# Side-chain requirements at a minibinder interface with a Leptospira DUF1554 protein

An isoleucine in a glycine-rich loop marked the binding site on the target, a DUF1554 domain-containing protein from Leptospira. Beside it lay an arginine and a short helix faced largely with alanine and glycine.

Target sequence: MFLSSSTRSGRIGIGGVAGADAVCNADSNRLQDKTYKAMVTVSGVREALGNPTGTMTYTDWVLKANTFYSNSTDTANTTGSTTTSNRIFRDSNTTMQMNFALGTNGTRFWTGMTITGGNLVNSSDNCTNWTITNAGINGVTGLVGASTTTLVDTTTDTCNVTKSIVCVEQ

Starting minibinder, 75 residues: GKVKEFLDVGSPNVLLGVEYDEDEGIVTFRFYFKDKNGKPIEDKVVSAAKFPLKDADEEERELVEKAIELARRRQ

This is the structural model for those sequences.
Amino acid sequence: MFLSSSTRSGRIGIGGVAGADAVCNADSNRLQDKTYKAMVTVSGVREALGNPTGTMTYTDWVLKANTFYSNSTDTANTTGSTTTSNRIFRDSNTTMQMNFALGTNGTRFWTGMTITGGNLVNSSDNCTNWTITNAGINGVTGLVGASTTTLVDTTTDTCNVTKSIVCVEQ
Amino acid sequence: GKVKEFLDVGSPNVLLGVEYDEDEGIVTFRFYFKDKNGKPIEDKVVSAAKFPLKDADEEERELVEKAIELARRRQ
């Protein structure tokens, strides 16, 4: 997986999630001969929902179960994280936590994911399904830390600001 | 009729295919990888979106109109 080198407003690409996938596959960080999907969520289109240690449901979800992922742009450090049987990260028993950095510390990226009542859910703060650049609308972001990447974060930004996206090899 | 055209989206390796069914009013966007000559590799679809033209935003509608114009010039 990689963090896109290009940054995108809340209108990530042409045609919603399909355009976000196109951004990943056009990105300069892409490994040759690999196909990618963007890790952004839209209800009924791309999502992973439910109890992170129990029953979950999926639509066109980008992560495989029990699969190792690492920062493909960092050839010197091969540290990564393995997804659970529920096709999500849970490093440090924290839902959608990865204990490796996808990029520069402090970098934020669009996700649309949040936690409600212990469940992974889609946020309504998703720039109108990633179609709008207006400053009056918000999108939920994730955060790259010093040695972590947190994919669910309650912090939002306005949809006119540009952010990276996470691109997952398929 | 049906329209099918390829448009440049400013990417060195990805191209947009626009399909428009004029009778149903349905748009299909397909993103393709390019070959070495800048042409779409038609069996290497990156992603696709399908929706009624009435639901398209301004930029999406302009792309469909551009595809329709290109198709008319081929006539």
């Amino acid at each position: 997986m990689f963090l896109s080198s290009s940054t995108r407003s809340g209108r990530i690409g042409i045609g919603g999630v399909a355009g976000a996938d196109a951004v990943c596959n056009a990105d300069s960080n892409r490994l040759q001969d690999k196909t990618y999907k963007a890790m952004v969520t839209v209800s009924g289109v791309r999502e992973a929902l439910g109890n992170p240690t129990g029953t979950m449901t999926y639509t066109d979800w980008v992560l495989k179960a029990n699969t190792f992922y690492s920062n493909s742009t960092d050839t010197a450090n091969t540290t990564g994280s393995t997804t659970t049987s529920n096709r999500i990260f849970r490093d440090s028993n924290t839902t959608m936590q990865m204990n490796f950095a996808l990029g520069t510390n402090g970098t934020r990226f669009w996700t649309g994911m949040t936690i409600t009542g212990g469940n992974l859910v889609n946020s309504s703060d998703n720039c109108t399904n990633w179609t709008i650049t207006n400053a009056g609308i918000n999108g939920v972001t994730g955060l790259v830390g010093a040695s972590t990447t947190t994919l669910v974060d309650t912090t939002t930004d306005t949809c006119n600001v540009t952010k990276s996206i996470v691109c997952v090899e398929q | 009729g049906k329209v099918k055209e390829f448009l440049d989206v400013g990417s060195p390796n990805v191209l947009l295919g626009v399909e428009y069914d004029e009778d149903e009013g349905i748009v299909t966007f397909r993103f393709y990888f390019k070959d070495k000559n800048g042409k779409p590799i038609e069996d290497k679809v990156v992603s696709a979106a399908k929706f009624p033209l009435k639901d398209a935003d301004e930029e999406e509608r302009e792309l469909v109109e551009k595809a329709i114009e290109l198709a008319r010039r081929r006539q």

Initially, binder F29, F31 and L63 surrounded that isoleucine, target I14. The binder's strands lay against the target helix (A18 to A26), and binder D57, E59 and E60 formed salt bridges with target R11.

All structures and binding effects were computed predictions, not laboratory measurements. Each variant was compared with the template, meaning the best design up to that point, and only improvements were carried forward.

## The binder's sheet and adjoining loop

F31T replaced a strand 3 phenylalanine that contacted target I14, A18, G19 and A22. Under this mutation, predicted binding was far worse. The binder could not be placed reliably, probably because threonine was too short to cover the helix's small residues.

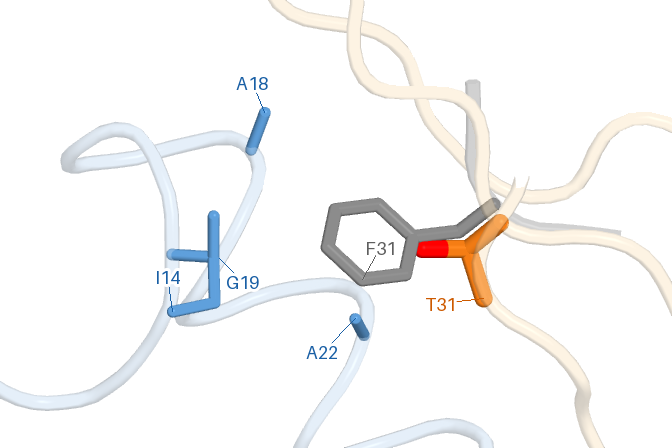
F31T beside target I14, A18, G19 and A22, with the old side chain gray, the new one orange and target residues blue. Each close-up shows one of several predicted models, with close polar atoms joined by dashes; the discussion ignores those that don't recur across predictions.

A49L enlarged a strand 4 alanine that rested against target G15. Modelled binding strength seemed level with the template. Leucine also reached target A18, but binder F31 lost target I14 and binder E60 lost its hydrogen bond to the G15 backbone, so the changes may have cancelled.

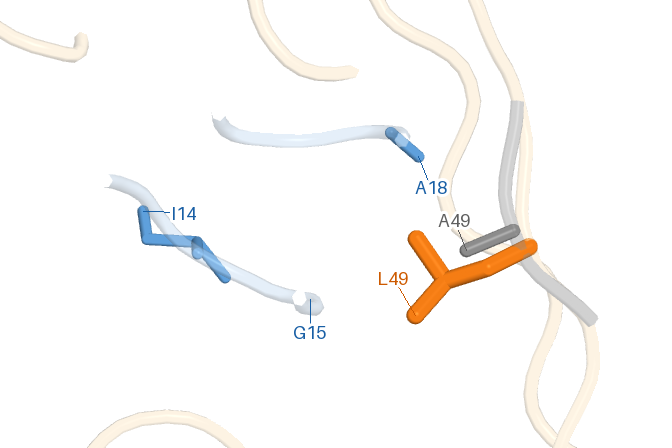
A49L with target I14, G15 and A18.

N13M altered a loop asparagine that hydrogen-bonded to the backbone of target N25. Predicted binding was greatly diminished, and no dependable arrangement emerged. Methionine's side chain cannot donate that bond, and it may also have suited the loop's shape less well.

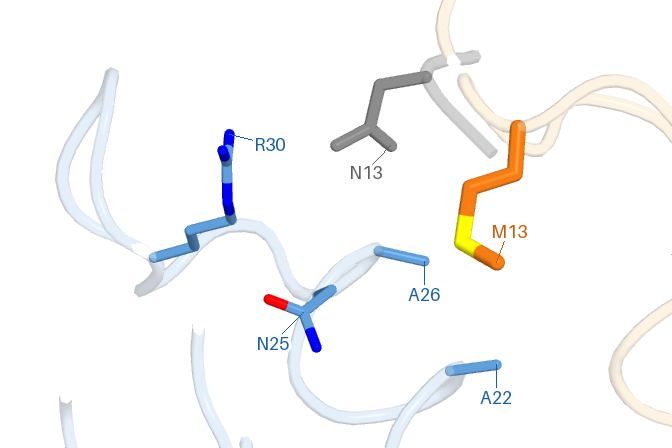
N13M laid onto the template's pose, near target A22, N25, A26 and R30.

A48R introduced a charge on strand 4, where alanine only grazed target A18. The computed outcome was a wash. Arginine made equally little contact, suggesting that this side chain pointed away from the interface.

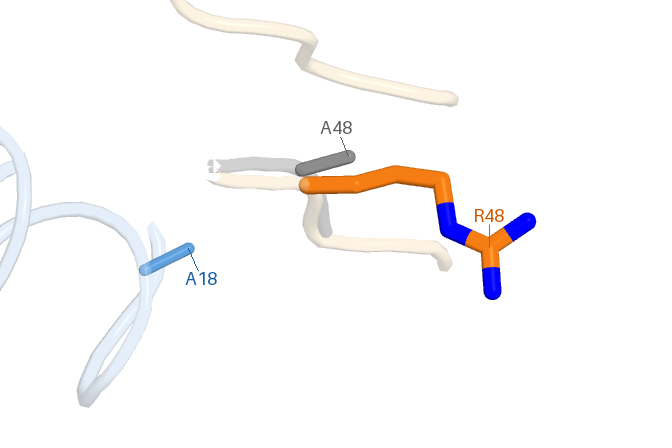
A48R with target A18.

F33H changed a strand 3 ring that lay against target N25 and R30. The modelled interaction suffered badly. Histidine kept N25 but lost R30, and binder N13 lost its hydrogen bond, although binder E59 gained contact with target I14. The smaller, more polar ring probably supported this end of the interface poorly.

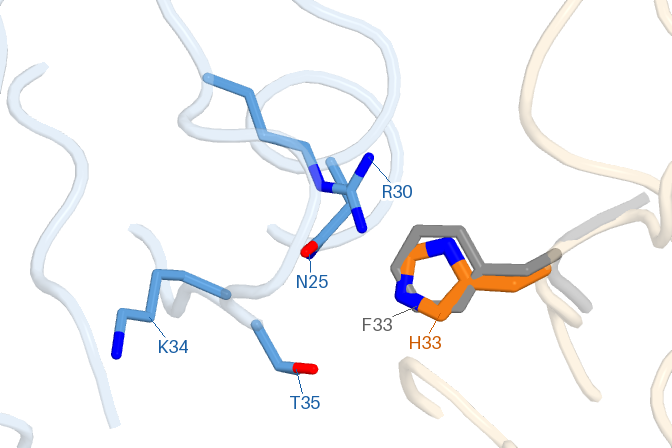
F33H with target N25, R30, K34 and T35.

F29I substituted the strand 3 phenylalanine whose only partner was target I14. Under F29I, predicted binding was essentially unaffected. Isoleucine kept the contact, suggesting that an aliphatic group sufficed, although binder F31 no longer touched target I14 and binder E59 lost its packing against target R11.

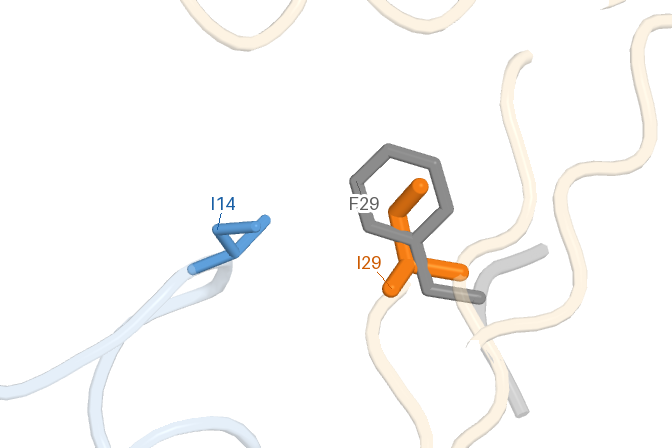
F29I with target I14.

S11L replaced a loop serine that scarcely reached target A26. Computed binding strength was far higher, and this variant became the template. Leucine settled against target A22 and A26, while binder V9 and E59 gained contact with target I14. The alanine methyl groups probably offered a nonpolar patch that serine had left uncovered.

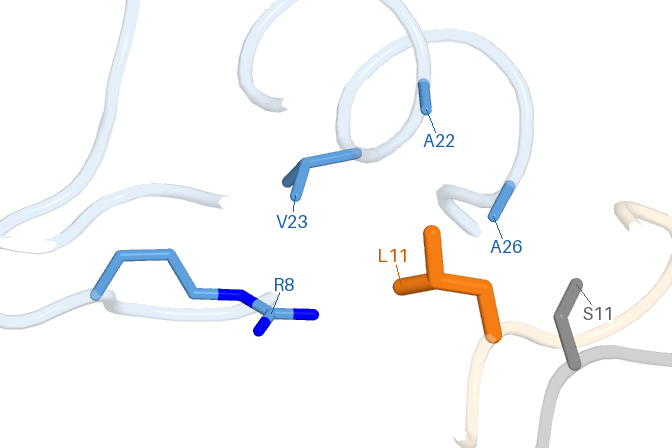
S11L with target R8, A22, V23 and A26.

## The target helix and the loop preceding it

F33Q/S47W changed both the ring against target N25 and R30 and a strand 4 serine, which touched target A18 and D21 and hydrogen-bonded to the A18 backbone. Predicted binding was sharply diminished, with no reliable placement of the binder. Loss of the ring, crowding by tryptophan or the missing hydroxyl could each have contributed.

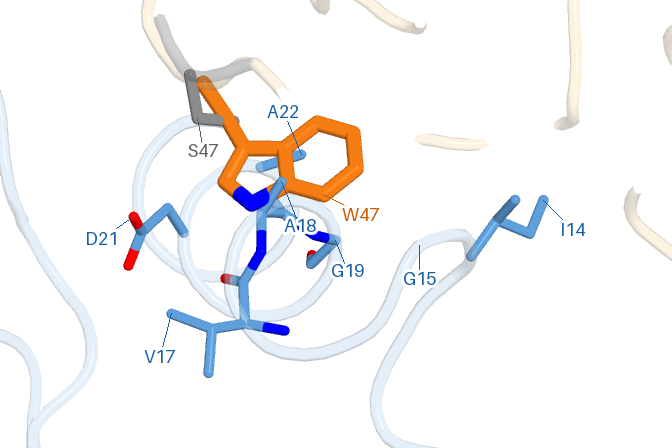
S47W laid onto the template's pose, near target residues including A18 and D21.

L11M/S47V exchanged the leucine on target A22 and A26, together with the serine bonded to target A18. Relative to the template, the computed outcome was a large loss, and the binding geometry was uncertain. Both double mutants lacked the S47 hydroxyl, a plausible common cause, but neither isolated it.

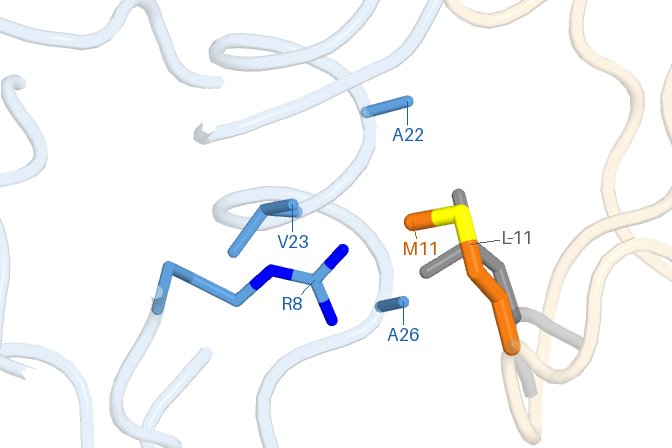
L11M with target R8, A22, V23 and A26.

E59W replaced a helix 1 glutamate that formed a salt bridge with target R11 and lay against both R11 and target I14. The predicted interaction suffered severely, leaving no well-defined complex. Removing the charge opposite the arginine was a likely cause, perhaps compounded by tryptophan's bulk.

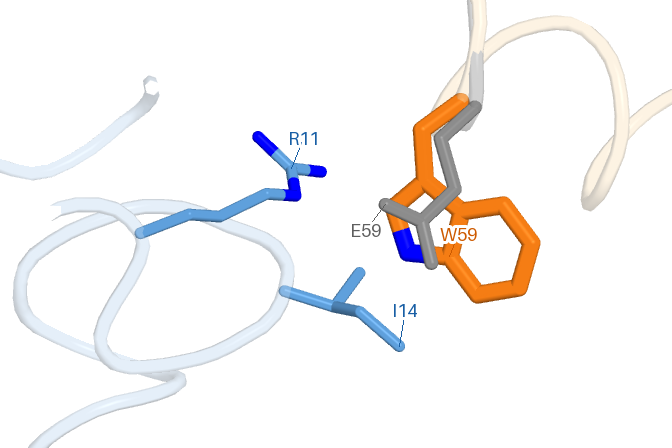
E59W laid onto the template's pose, near target R11 and I14.

F31Y added a hydroxyl to the ring contacting target I14, A18, G19 and A22. Under F31Y, modelled binding was better, and the mutation joined the template. Tyrosine kept the helix contacts and traded packing against target I14 for a hydrogen bond to its backbone. That bond probably anchored the ring while preserving its coverage of the helix.

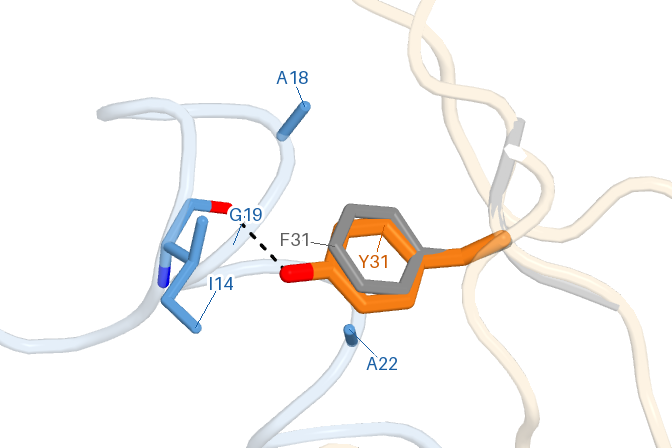
F31Y with target I14, A18, G19 and A22.

V46I/A49L enlarged two strand 4 residues, a valine touching target N25 and an alanine that by now only brushed target G15 and A18. Predicted binding strength was higher, and both mutations were kept. Binder I46 added target D21, and L49 rested against G15 and A18, plausibly tightening the strand's fit. A49L alone had been neutral on an earlier template, so the gain could not be assigned to either mutation.

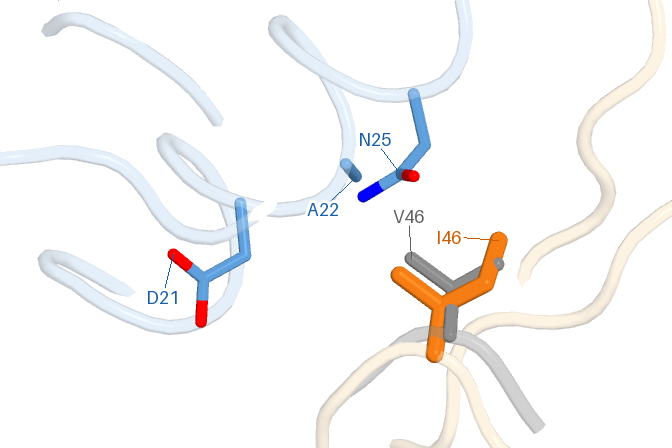
V46I with target D21, A22 and N25.

D57Y/E59L removed a loop acid and a helix 1 acid, both paired with target R11, the latter also touching target I14. Computed binding was greatly diminished. Binder Y57 found no consistent partner, L59 met target T131, and L49 lost its contacts. Binder L11, L16 and F29 gained target V23, I14 and G15, respectively, suggesting that the binder had shifted without these salt bridges.

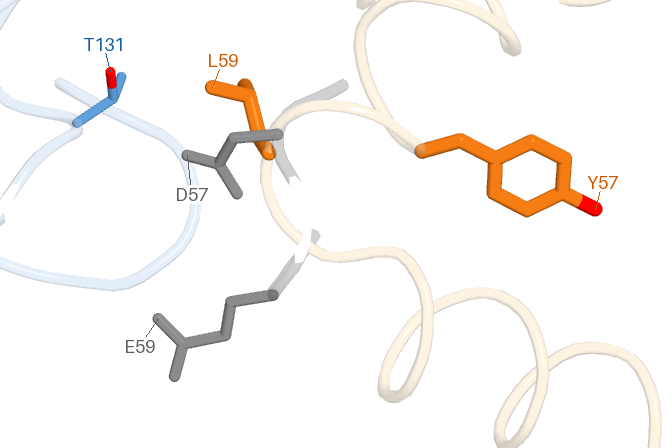
D57Y/E59L with target T131, the old binder laid onto the new pose.

## The rim near target A26 and T35

V14I extended a strand 2 valine in contact with target A26. The predicted outcome was a wash. The new isoleucine also reached target N25, and binder E59 regained packing against target R11, but these contacts brought no evident benefit.

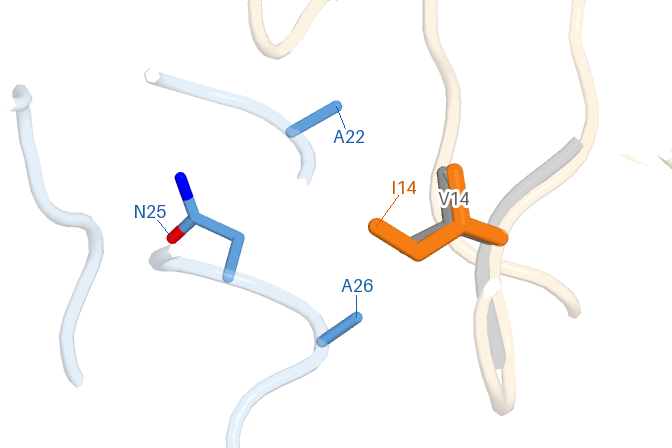
Binder V14I with target A22, N25 and A26.

P12M replaced a loop proline that skimmed target A26. The modelled interaction was essentially unaffected. Methionine remained just as marginal, so its extra length apparently found no useful surface.

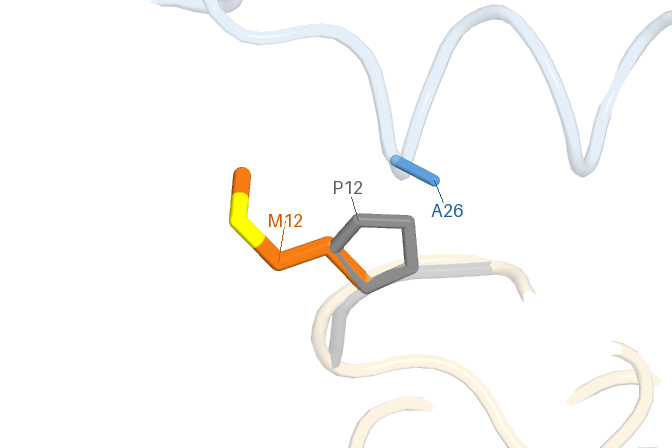
P12M with target A26.

K44Y changed a loop lysine with no persistent target contact. Under this mutation, predicted binding was about the same. Tyrosine reached target T35, a contact perhaps too peripheral to matter.

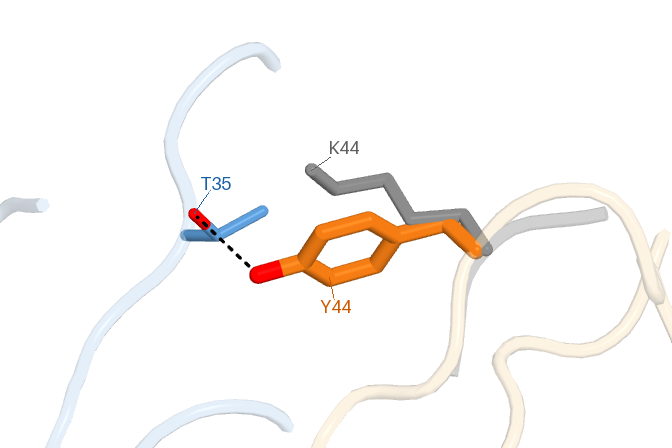
K44Y with target T35.

K44T put a short polar residue in place of the same unengaged lysine. Computed binding strength seemed level with the template. Threonine found no lasting partner, although binder L11 gained target V23. Position 44 thus appeared tolerant of differences in size and charge.

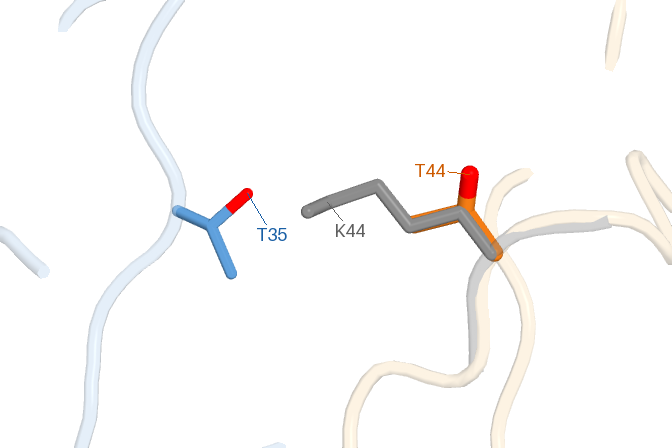
K44T with target T35.

P12T altered the proline at the fringe of target A26. Predicted binding was greatly diminished, and the binder's position was uncertain. The contacts did not explain this. Since methionine had been tolerated, threonine's branching next to the backbone may have distorted the loop carrying binder L11 and N13.

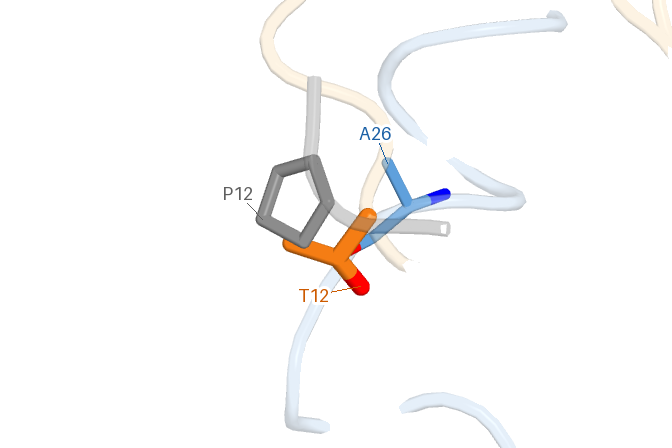
P12T laid onto the template's pose, near target A26.

## The interface as a whole

The best design carried S11L/F31Y/V46I/A49L. It had a confidently modelled interface and was predicted to bind far better than the starting design.

Final sequence: GKVKEFLDVGLPNVLLGVEYDEDEGIVTFRYYFKDKNGKPIEDKVISALKFPLKDADEEERELVEKAIELARRRQ

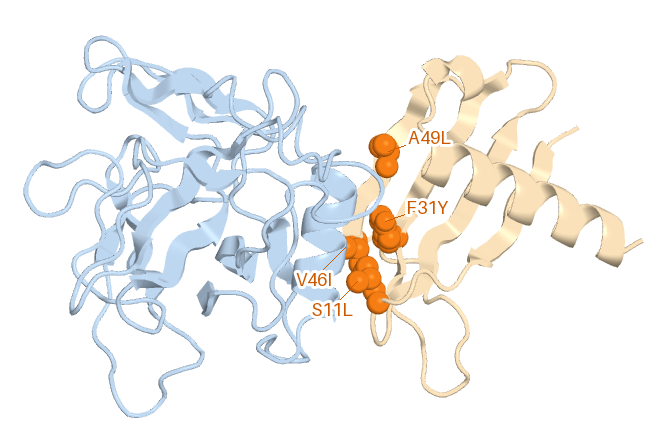
The final complex, with the target pale blue, the binder pale orange and side chains that differ from the start as orange spheres.

The predictions favored covering the target helix's small residues with substantial nonpolar groups. On the binder, that meant leucine at 11 against target A22 and A26, and an aromatic ring at 31, preferably tyrosine for its bond to the target I14 backbone. Phenylalanine at 33 covered target N25 and R30, and isoleucine at 46 with leucine at 49 helped as a pair. Either phenylalanine or isoleucine served at 29 against target I14.

Among polar binder residues, the predictions favored acids at 57 and 59 opposite target R11 and serine at 47 against the target A18 backbone, although 57 and 47 were changed only in double mutants. Asparagine was preferred to methionine at 13, even though its hydrogen bond was absent from the final interface. The changes to avoid were smaller polar replacements for the rings at 31 and 33, hydrophobic replacements for these polar residues, and threonine at 12. The substitutions tried at binder positions 14, 44 and 48 offered no predicted advantage.